Interviewer: The target is the [NiFe]-hydrogenase assembly chaperone HybE from Betaproteobacteria.

Target sequence: MAELLRDDPTGRLESAFTRIWKTRMAGLPFLNERLRVEAVGFRAWEGQWLGALVTPWFVNLVLTPGEGEWVALGAGGERIVTLPAGGFRFVSGHDAQIGEYHACSLFSPAQGFEDHETARAVAAASLEALFDDGNDAKARAAEAPPPAPVSRRDFIRGRFSGPGHVDRG

Starting minibinder: SEDEIYKKSLLIKAKKLYKNFVEQEVIIFEFLQSIGVDEKDEKYIKEIYQQTYRILKILINRNEKQ

Backbone model:
Amino acid sequence: MAELLRDDPTGRLESAFTRIWKTRMAGLPFLNERLRVEAVGFRAWEGQWLGALVTPWFVNLVLTPGEGEWVALGAGGERIVTLPAGGFRFVSGHDAQIGEYHACSLFSPAQGFEDHETARAVAAASLEALFDDGNDAKARAAEAPPPAPVSRRDFIRGRFSGPGHVDRG
Amino acid sequence: SEDEIYKKSLLIKAKKLYKNFVEQEVIIFEFLQSIGVDEKDEKYIKEIYQQTYRILKILINRNEKQ
């Protein structure tokens, strides 16, 4: 049984998703090769780590275990996380170097970004807009209903916007 | 101030990205149809783009005002 990795996930996310980029995503459509893998703005939030992950095929919001309790969702699990900007659906993903993480699509595919600097700046700004001062995460969570939820389609969605797990049960 | 300059630059970027993602959605959707993506996968891709537009709207709103 693997232990939960509870420290700052920045390096682990970058290493794992760079490996995935170079091995599993190489040559596939919808890669924006002007981008690279970068974890942006990870901070402790409600006992978990929350930040953004930029890759050539997505920009996602990511939650990983921190010092608080972690609710493992397992393969294909989902949860609604309430941020000041509203409710956001996170989908459970797993990688041997990261462990379980929960991810929410922000920009997928990442083809609209002209360069990595823009993707990083927009990812950081999106995180700030969604994750306010951190002290009152629920204080202004008046939620507009999201559009239809992001569903789990493991071949296409895992490659372009999802957590990348491949187990369909 | 530098904060005001940052916010204005970010607003310009976000509005440009909105246009870019609309254009790229057309291109990517045509590709997906050419390889025979089924209706459920088509709806999933559209939902993901709707999330992108939602995020860009939030970003624009917060940087135009308040």
């Amino acid at each position: 049984m693997a232990e939960l990795l509870r420290d700052d996930p920045t390096g682990r996310l970058e290493s794992a998703f760079t490996r995935i980029w170079k091995t599993r995503m190489a040559g596939l459509p919808f890669l924006n090769e002007r981008l690279r893998v970068e974890a942006v703005g990870f901070r402790a939030w409600e006992g978990q780590w929350l930040g953004a992950l930029v890759t050539p095929w997505f920009v996602n919001l990511v939650l990983t275990p921190g010092e608080g309790e972690w609710v493992a969702l397992g393969a294909g699990g989902e949860r609604i996380v309430t941020l000041p900007a509203g409710g956001f659906r996170f989908v459970s993903g797993h990688d041997a170097q990261i462990g379980e993480y929960h991810a929410c699509s922000l920009f997928s595919p990442a083809q609209g970004f002209e360069d990595h600097e823009t993707a990083r700046a927009v990812a950081a700004a999106s995180l700030e807009a969604l994750f306010d001062d951190g002290n009152d995460a629920k204080a202004r969570a008046a939620e507009a209903p999201p559009p239809a939820p992001v569903s789990r389609r493991d071949f296409i969605r895992g490659r372009f916007s999802g957590p990348g797990h491949v187990d369909r049960g | 101030s530098e904060d005001e300059i940052y916010k204005k630059s970010l607003l310009i970027k976000a509005k440009k990205l909105y246009k870019n993602f609309v254009e790229q959605e057309v291109i990517i959707f045509e590709f997906l149809q050419s390889i025979g993506v089924d209706e459920k996968d088509e709806k999933y891709i559209k939902e993901i783009y709707q999330q992108t537009y939602r995020i860009l709207k939030i970003l624009i709103n917060r940087n135009e005002k308040q």

Designer: Every structure and change in binding here is predicted, not measured.

Interviewer: Does the binder tolerate F31->Y + K40->L + Y49->W without losing affinity?

Designer: No, predicted affinity falls sharply. Originally, F31 rests against target P29 and F30, and Y49 against target P109, while K40 has no steady partner. The variant has no reliable pose, so the cause is unclear.

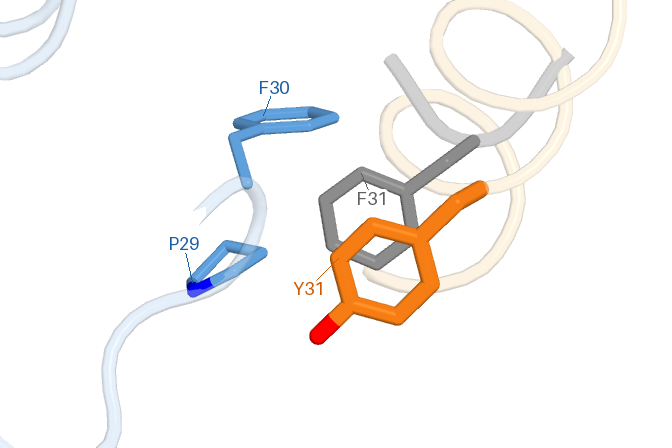
F31->Y, overlaid on the earlier pose near target P29 and F30, with the old side chain gray, the new one orange and target residues blue. These views use one predicted model apiece and draw its polar contacts as dashes; the text goes by what most predictions agree on, which may be fewer bonds.

Interviewer: With F21->N + D41->A + Y44->Q, would binding get stronger?

Designer: No, it is predicted to weaken greatly, with no dependable pose. Binder F21 sits against target F107, A110, G112 and F113, and Y44 against target V150 and S151; D41 makes no lasting contact. Replacing rings with polar amides may sacrifice hydrophobic packing.

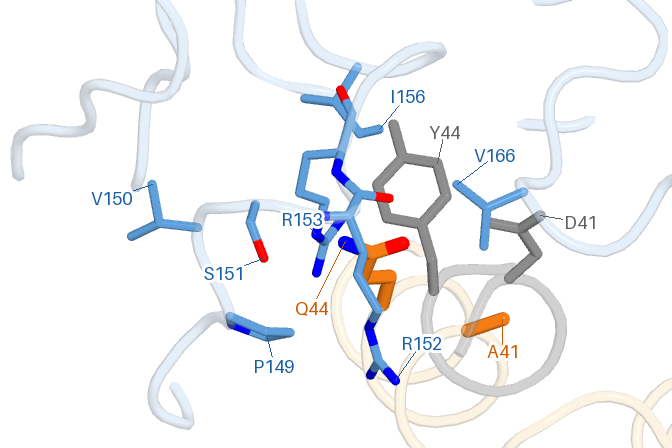
Y44->Q and D41->A near target V150, S151 and R152.

Interviewer: Rank L17->F + F21->L + I45->M against the parent sequence, the best so far.

Designer: The parent is predicted to bind far more strongly. Its L17 and F21 share target F113, while I45 grazes target I156. The variant cannot be placed confidently despite staying hydrophobic, so shape may matter.

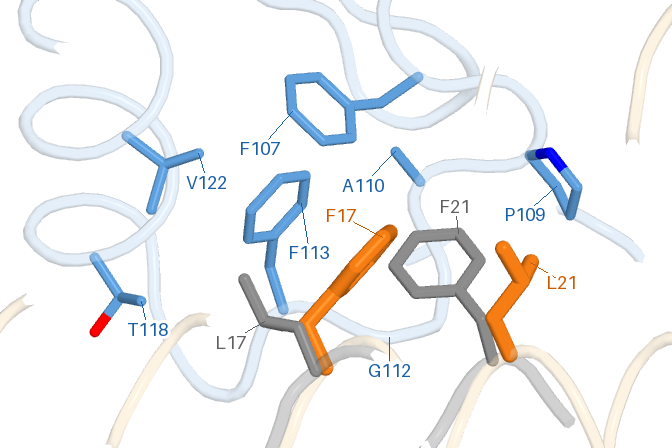
L17->F and F21->L near target F107, F113 and V122.

Interviewer: Is binding better or worse after I55->F?

Designer: Much worse, by prediction. On helix 2, I55 nestles against target L106, F107 and L130. Phenylalanine gains target F88 but loses L130, and binder F21 leaves target F107. The ring probably fits this hydrophobic patch less well than branched isoleucine.

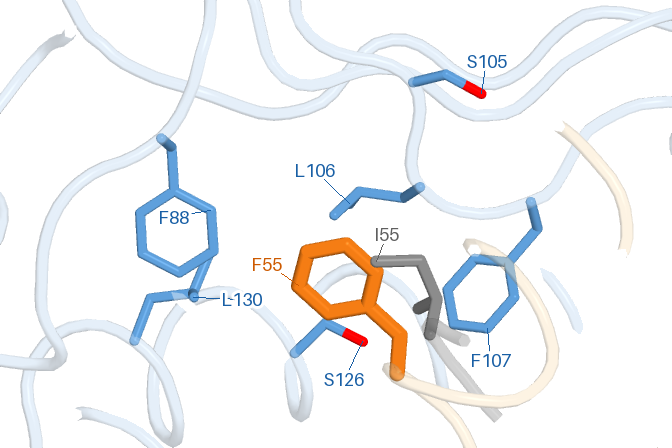
I55->F among target F88, L106, F107 and L130.

Interviewer: What would you anticipate from I28->Y + I45->Y?

Designer: A predicted improvement, so both enter the parent sequence. Binder Y28 keeps target F30 and P109 but drops Q111. Where I45 only brushed the target, Y45 lies against its P149 and G158 and hydrogen-bonds to the backbone of F155 and G158. That extra reach may help, though the pose also shifts and neither mutation is isolated.

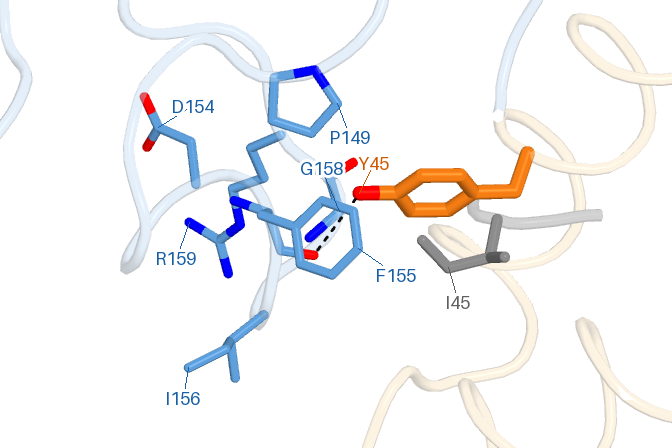
I45->Y near target P149, F155 and G158.

Interviewer: Is Y28->N + R62->A tolerated?

Designer: No, much predicted affinity is lost. Binder N28 retains target P109 but not F30. Alanine gives up R62's salt bridge to target D132 and only skims A129. The pose moves, and either shortened side chain could be responsible.

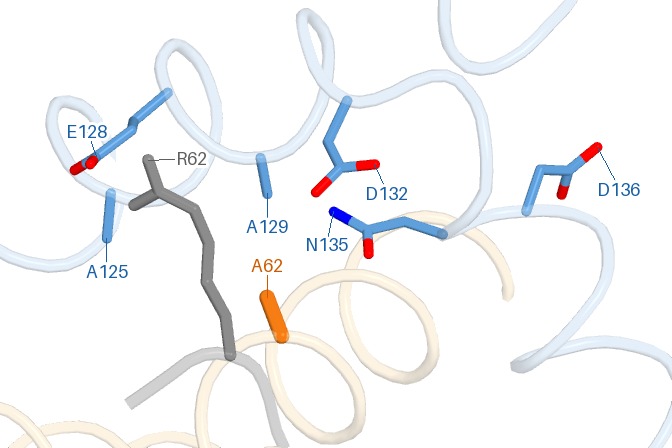
R62->A near target A129 and D132.

Interviewer: Would V37->I strengthen binding?

Designer: No, predicted binding stays about level, so valine remains. This binder loop residue hardly reaches target I156, and isoleucine finds no steady contact, so the extra carbon probably has nothing to cover.

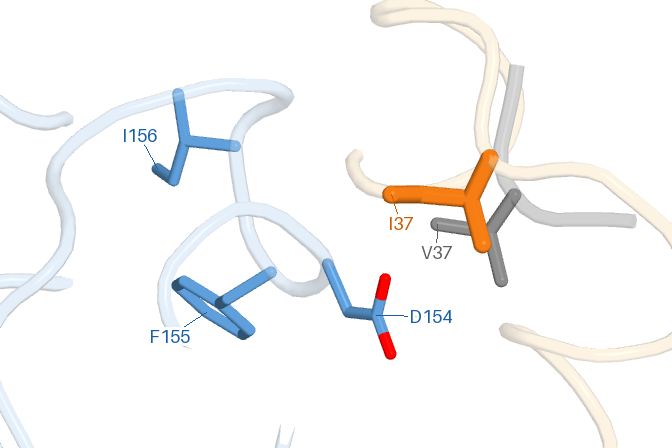
V37->I near target F155 and I156.

Interviewer: Which binds more strongly, F21->M + D41->N + L56->V or the parent sequence?

Designer: The parent, by a wide predicted margin. Its F21 now meets target P109, L56 meets target F107, and D41 grazes target R157. Losing a ring and shortening leucine could loosen the packing, but the variant gives no trustworthy pose to check.

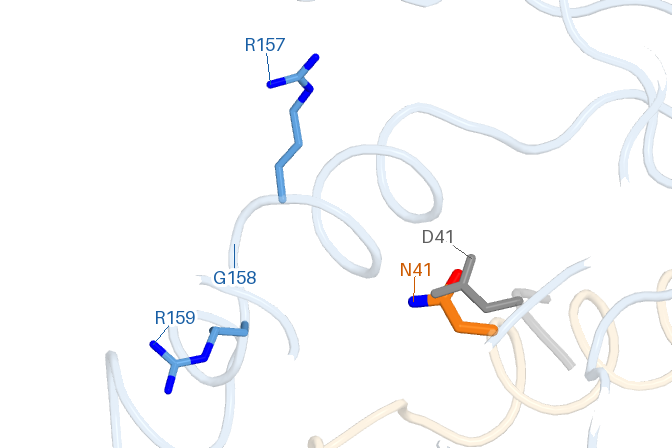
D41->N near target R157 and G158.

Interviewer: Better or worse after L17->A + Q24->E + I58->L?

Designer: Far worse in the prediction, with no convincing pose. Binder L17 contacts target G112, F113 and V122, Q24 contacts target Q111, and I58 is marginal. Lost packing or the new negative charge could contribute.

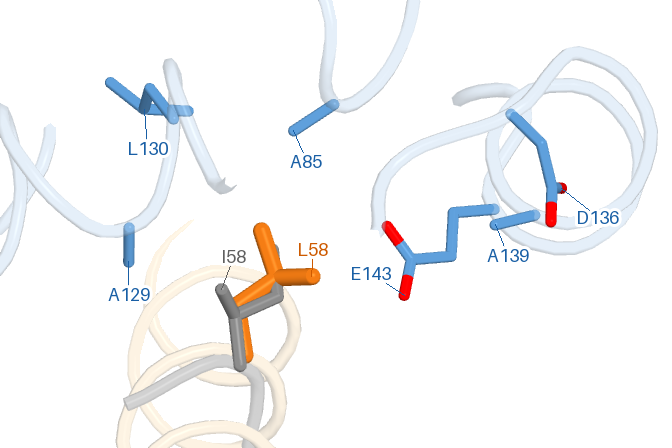
I58->L near target A129, L130 and D136.

Interviewer: What do you expect from Y6->M + Y45->N + I55->W?

Designer: A predicted decline. Binder M6 loses tyrosine's faint contact with the target, and N45 loses the packing and backbone hydrogen bonds of Y45. W55 keeps target L106 and F107 and adds F88, L130 and A137 as the pose shifts. Touching more residues need not mean fitting better.

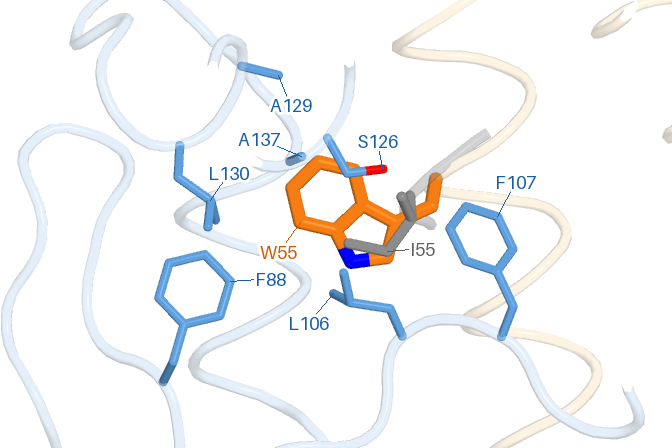
I55->W among target F88, L106, F107 and L130.

Interviewer: Can the binder take L10->I without losing affinity?

Designer: Yes, predicted affinity even improves, and it joins the parent sequence. On helix 1, leucine touches target A125, while isoleucine also covers A121. Binder K13 reaches that alanine too, and Y6 gains a hydrogen bond to target E128. Branching nearer the backbone may suit this surface of small side chains.

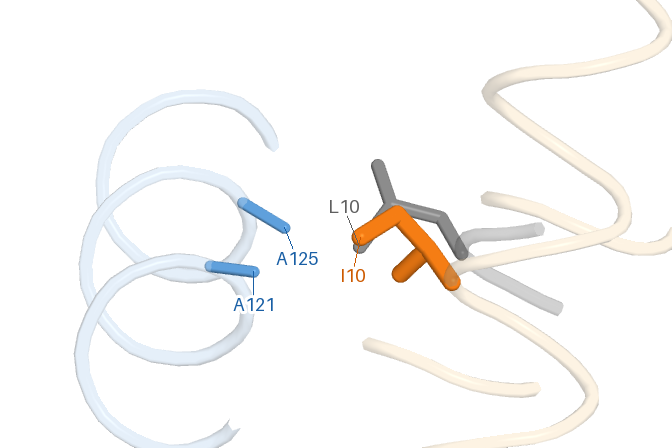
L10->I against target A121 and A125.

Interviewer: Would Q24->L + D41->E + R62->Y make binding stronger?

Designer: Yes, it is predicted to, and all three carry forward. Binder L24 keeps target Q111 and adds nonpolar F30 and P109. Y62 spreads across target E128, A129 and D132, where arginine in the parent touches A129. E41 loses aspartate's salt bridge to target R152, so the added packing seems the likelier benefit, though the mutations come together.

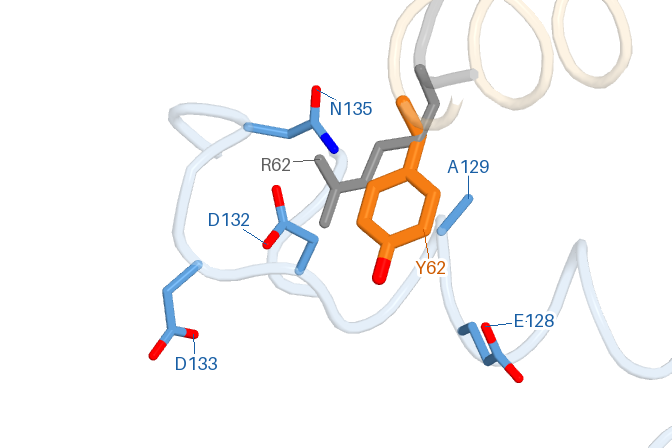
R62->Y near target E128, A129 and D132.

Interviewer: How does Y28->F rank against the parent sequence?

Designer: They look equivalent in predicted strength, so tyrosine stays. Both rings lie against target F30 and P109, suggesting the hydroxyl adds little.

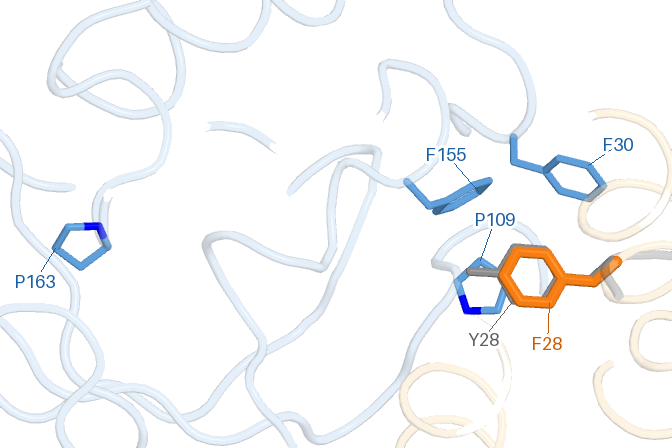
Y28->F beside target F30 and P109.

Interviewer: Does K40->R + L59->Y bind better or worse?

Designer: Much worse, as modelled. Neither residue at binder position 40 holds a contact. Y59 keeps leucine's partner, target A125, and adds V122, but the pose shifts. Binder I10 leaves target A121 and A125, and Y6 loses its hydrogen bond. The bulky ring may be displacing helix 1.

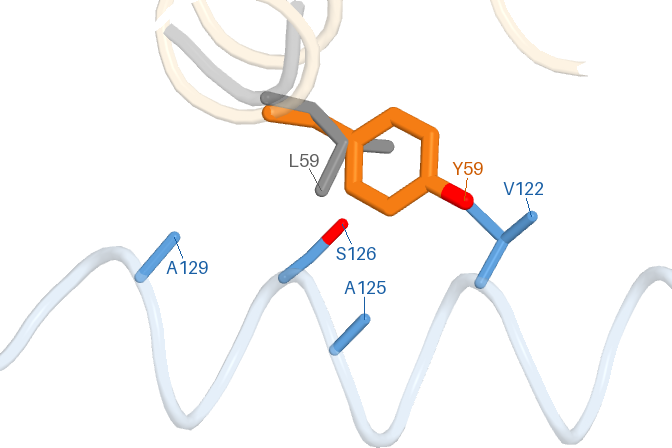
L59->Y near target V122 and A125.

Interviewer: What would you anticipate from L17->A alone?

Designer: Essentially no predicted change, and leucine stays. Alanine loses target V122 but keeps F113, which binder F21 now reaches too, perhaps compensating. That casts suspicion on its companions in the earlier triple mutation, although the parent sequence has since changed.

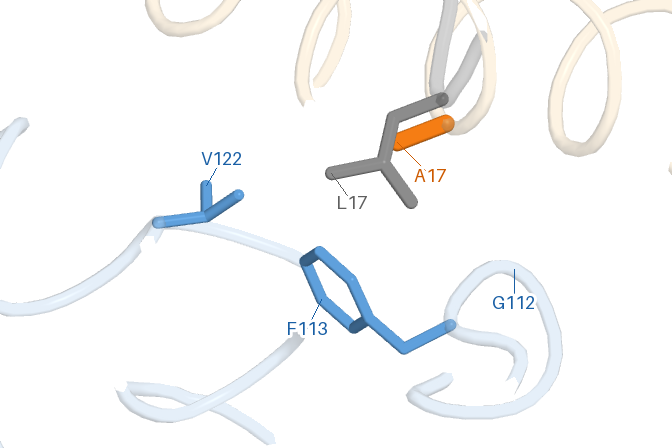
L17->A near target F113 and V122.

Interviewer: Is L59->V tolerated?

Designer: Yes, with predicted affinity about unchanged, so the parent sequence stands. Valine still touches target A125 and adds S126. A compact aliphatic side chain appears sufficient here.

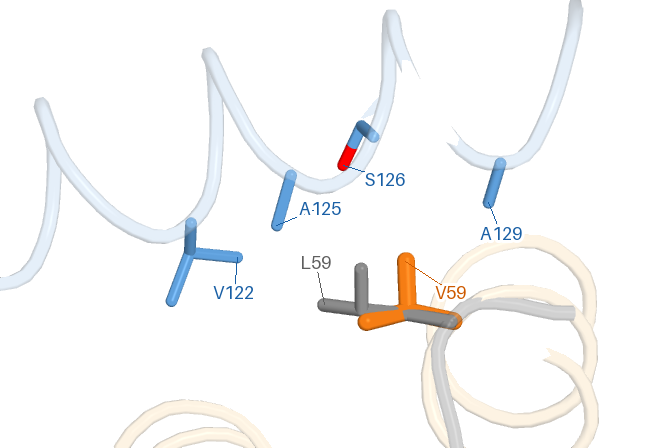
L59->V near target A125 and S126.

Interviewer: Would binding strengthen with K40->E + Q51->I + T52->W?

Designer: No, it is predicted to weaken. Binder position 40 again has no steady partner. I51 touches target S105 and L106, but its side chain cannot replace glutamine's hydrogen bond to the S105 backbone. W52 stays against target F107, trading threonine's bond to the S108 backbone for a backbone-to-backbone one with L106. The pose shifts, and this stretch may prefer polar partners.

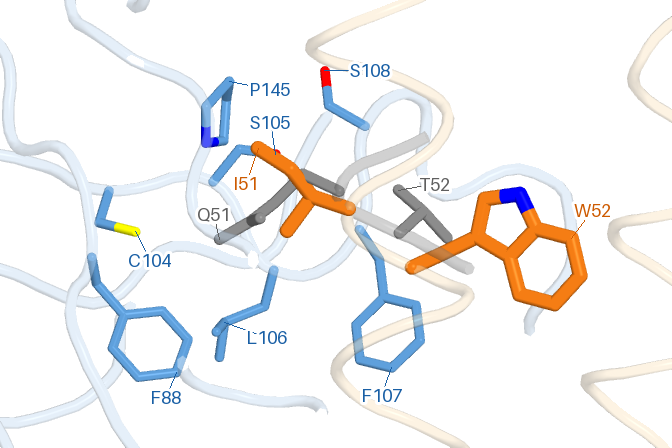
Q51->I and T52->W along target S105, L106, F107 and S108.

Interviewer: Rank F31->A + Y44->R against the parent sequence.

Designer: Neither is predicted stronger, so the parent stays. Binder A31 keeps target F30 but loses P29, and R44 loses tyrosine's contact with target P149. The pose shifts, and binder L17 gains target F107 and G112, perhaps offsetting the losses.

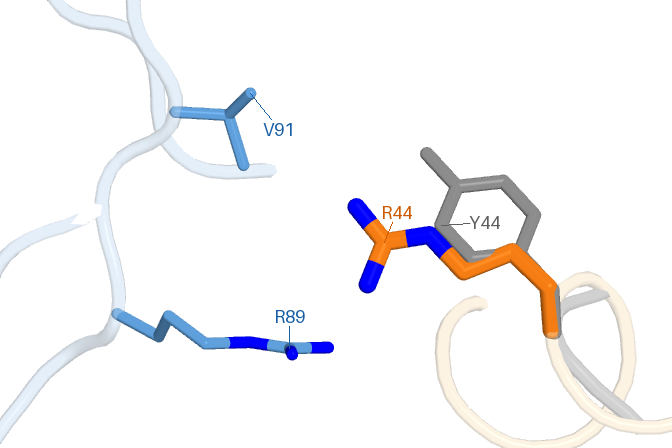
Y44->R near target R89 and V91, with the old binder overlaid on the new pose.

Interviewer: Better or worse after E41->I + Y44->E + E47->F?

Designer: Neither; predicted binding is similar, and none is kept. Previously unengaged, binder position 41 now meets target R157 and G158. E44 exchanges target P149 for F160, and F47 covers target E143, A144 and P145, where glutamate only grazed P146. This proline-rich tail may be too flexible to reward these contacts, and binder Y6 also loses its hydrogen bond.

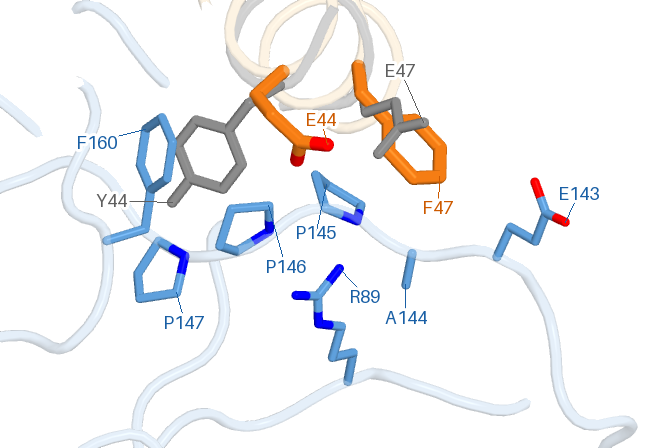
Y44->E and E47->F near target E143, P145 and F160.

Interviewer: Which design comes out best overall?

Designer: The one carrying L10->I + Q24->L + I28->Y + D41->E + I45->Y + R62->Y. It has a confidently modelled interface and is predicted to bind far better than the start.

Final sequence: SEDEIYKKSILIKAKKLYKNFVELEVIYFEFLQSIGVDEKEEKYYKEIYQQTYRILKILINYNEKQ

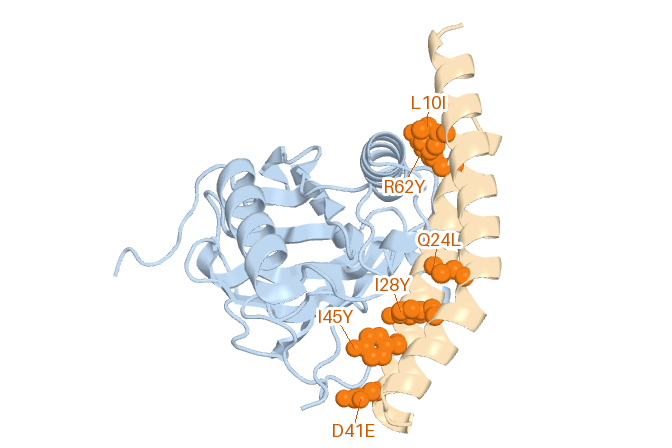
The final complex, with the target pale blue, the binder pale orange and the side chains that differ from the start as orange spheres.

Interviewer: What does this target want from a binder?

Designer: The predictions favor well-fitted hydrophobic packing from both helices. On binder helix 1, that means isoleucine at 10 against target A121 and A125, and leucine at 24 with an aromatic ring at 28 over target F30 and P109. F21 seems worth keeping, though it is never changed alone.

On binder helix 2, they favor I55 and L56 against target F107, a compact aliphatic residue at 59, and Q51 and T52 hydrogen-bonding to the target backbone. Tyrosines at 45 and 62, meeting target F155 and the surface around A129, arrive in improved designs, though alongside other mutations. Binder positions 17, 31, 37 and 44 look more forgiving.

The predictions argue against an aromatic ring at binder position 55 and, less certainly, against bulky rings at 52 or 59 and small polar replacements at 28 or 45.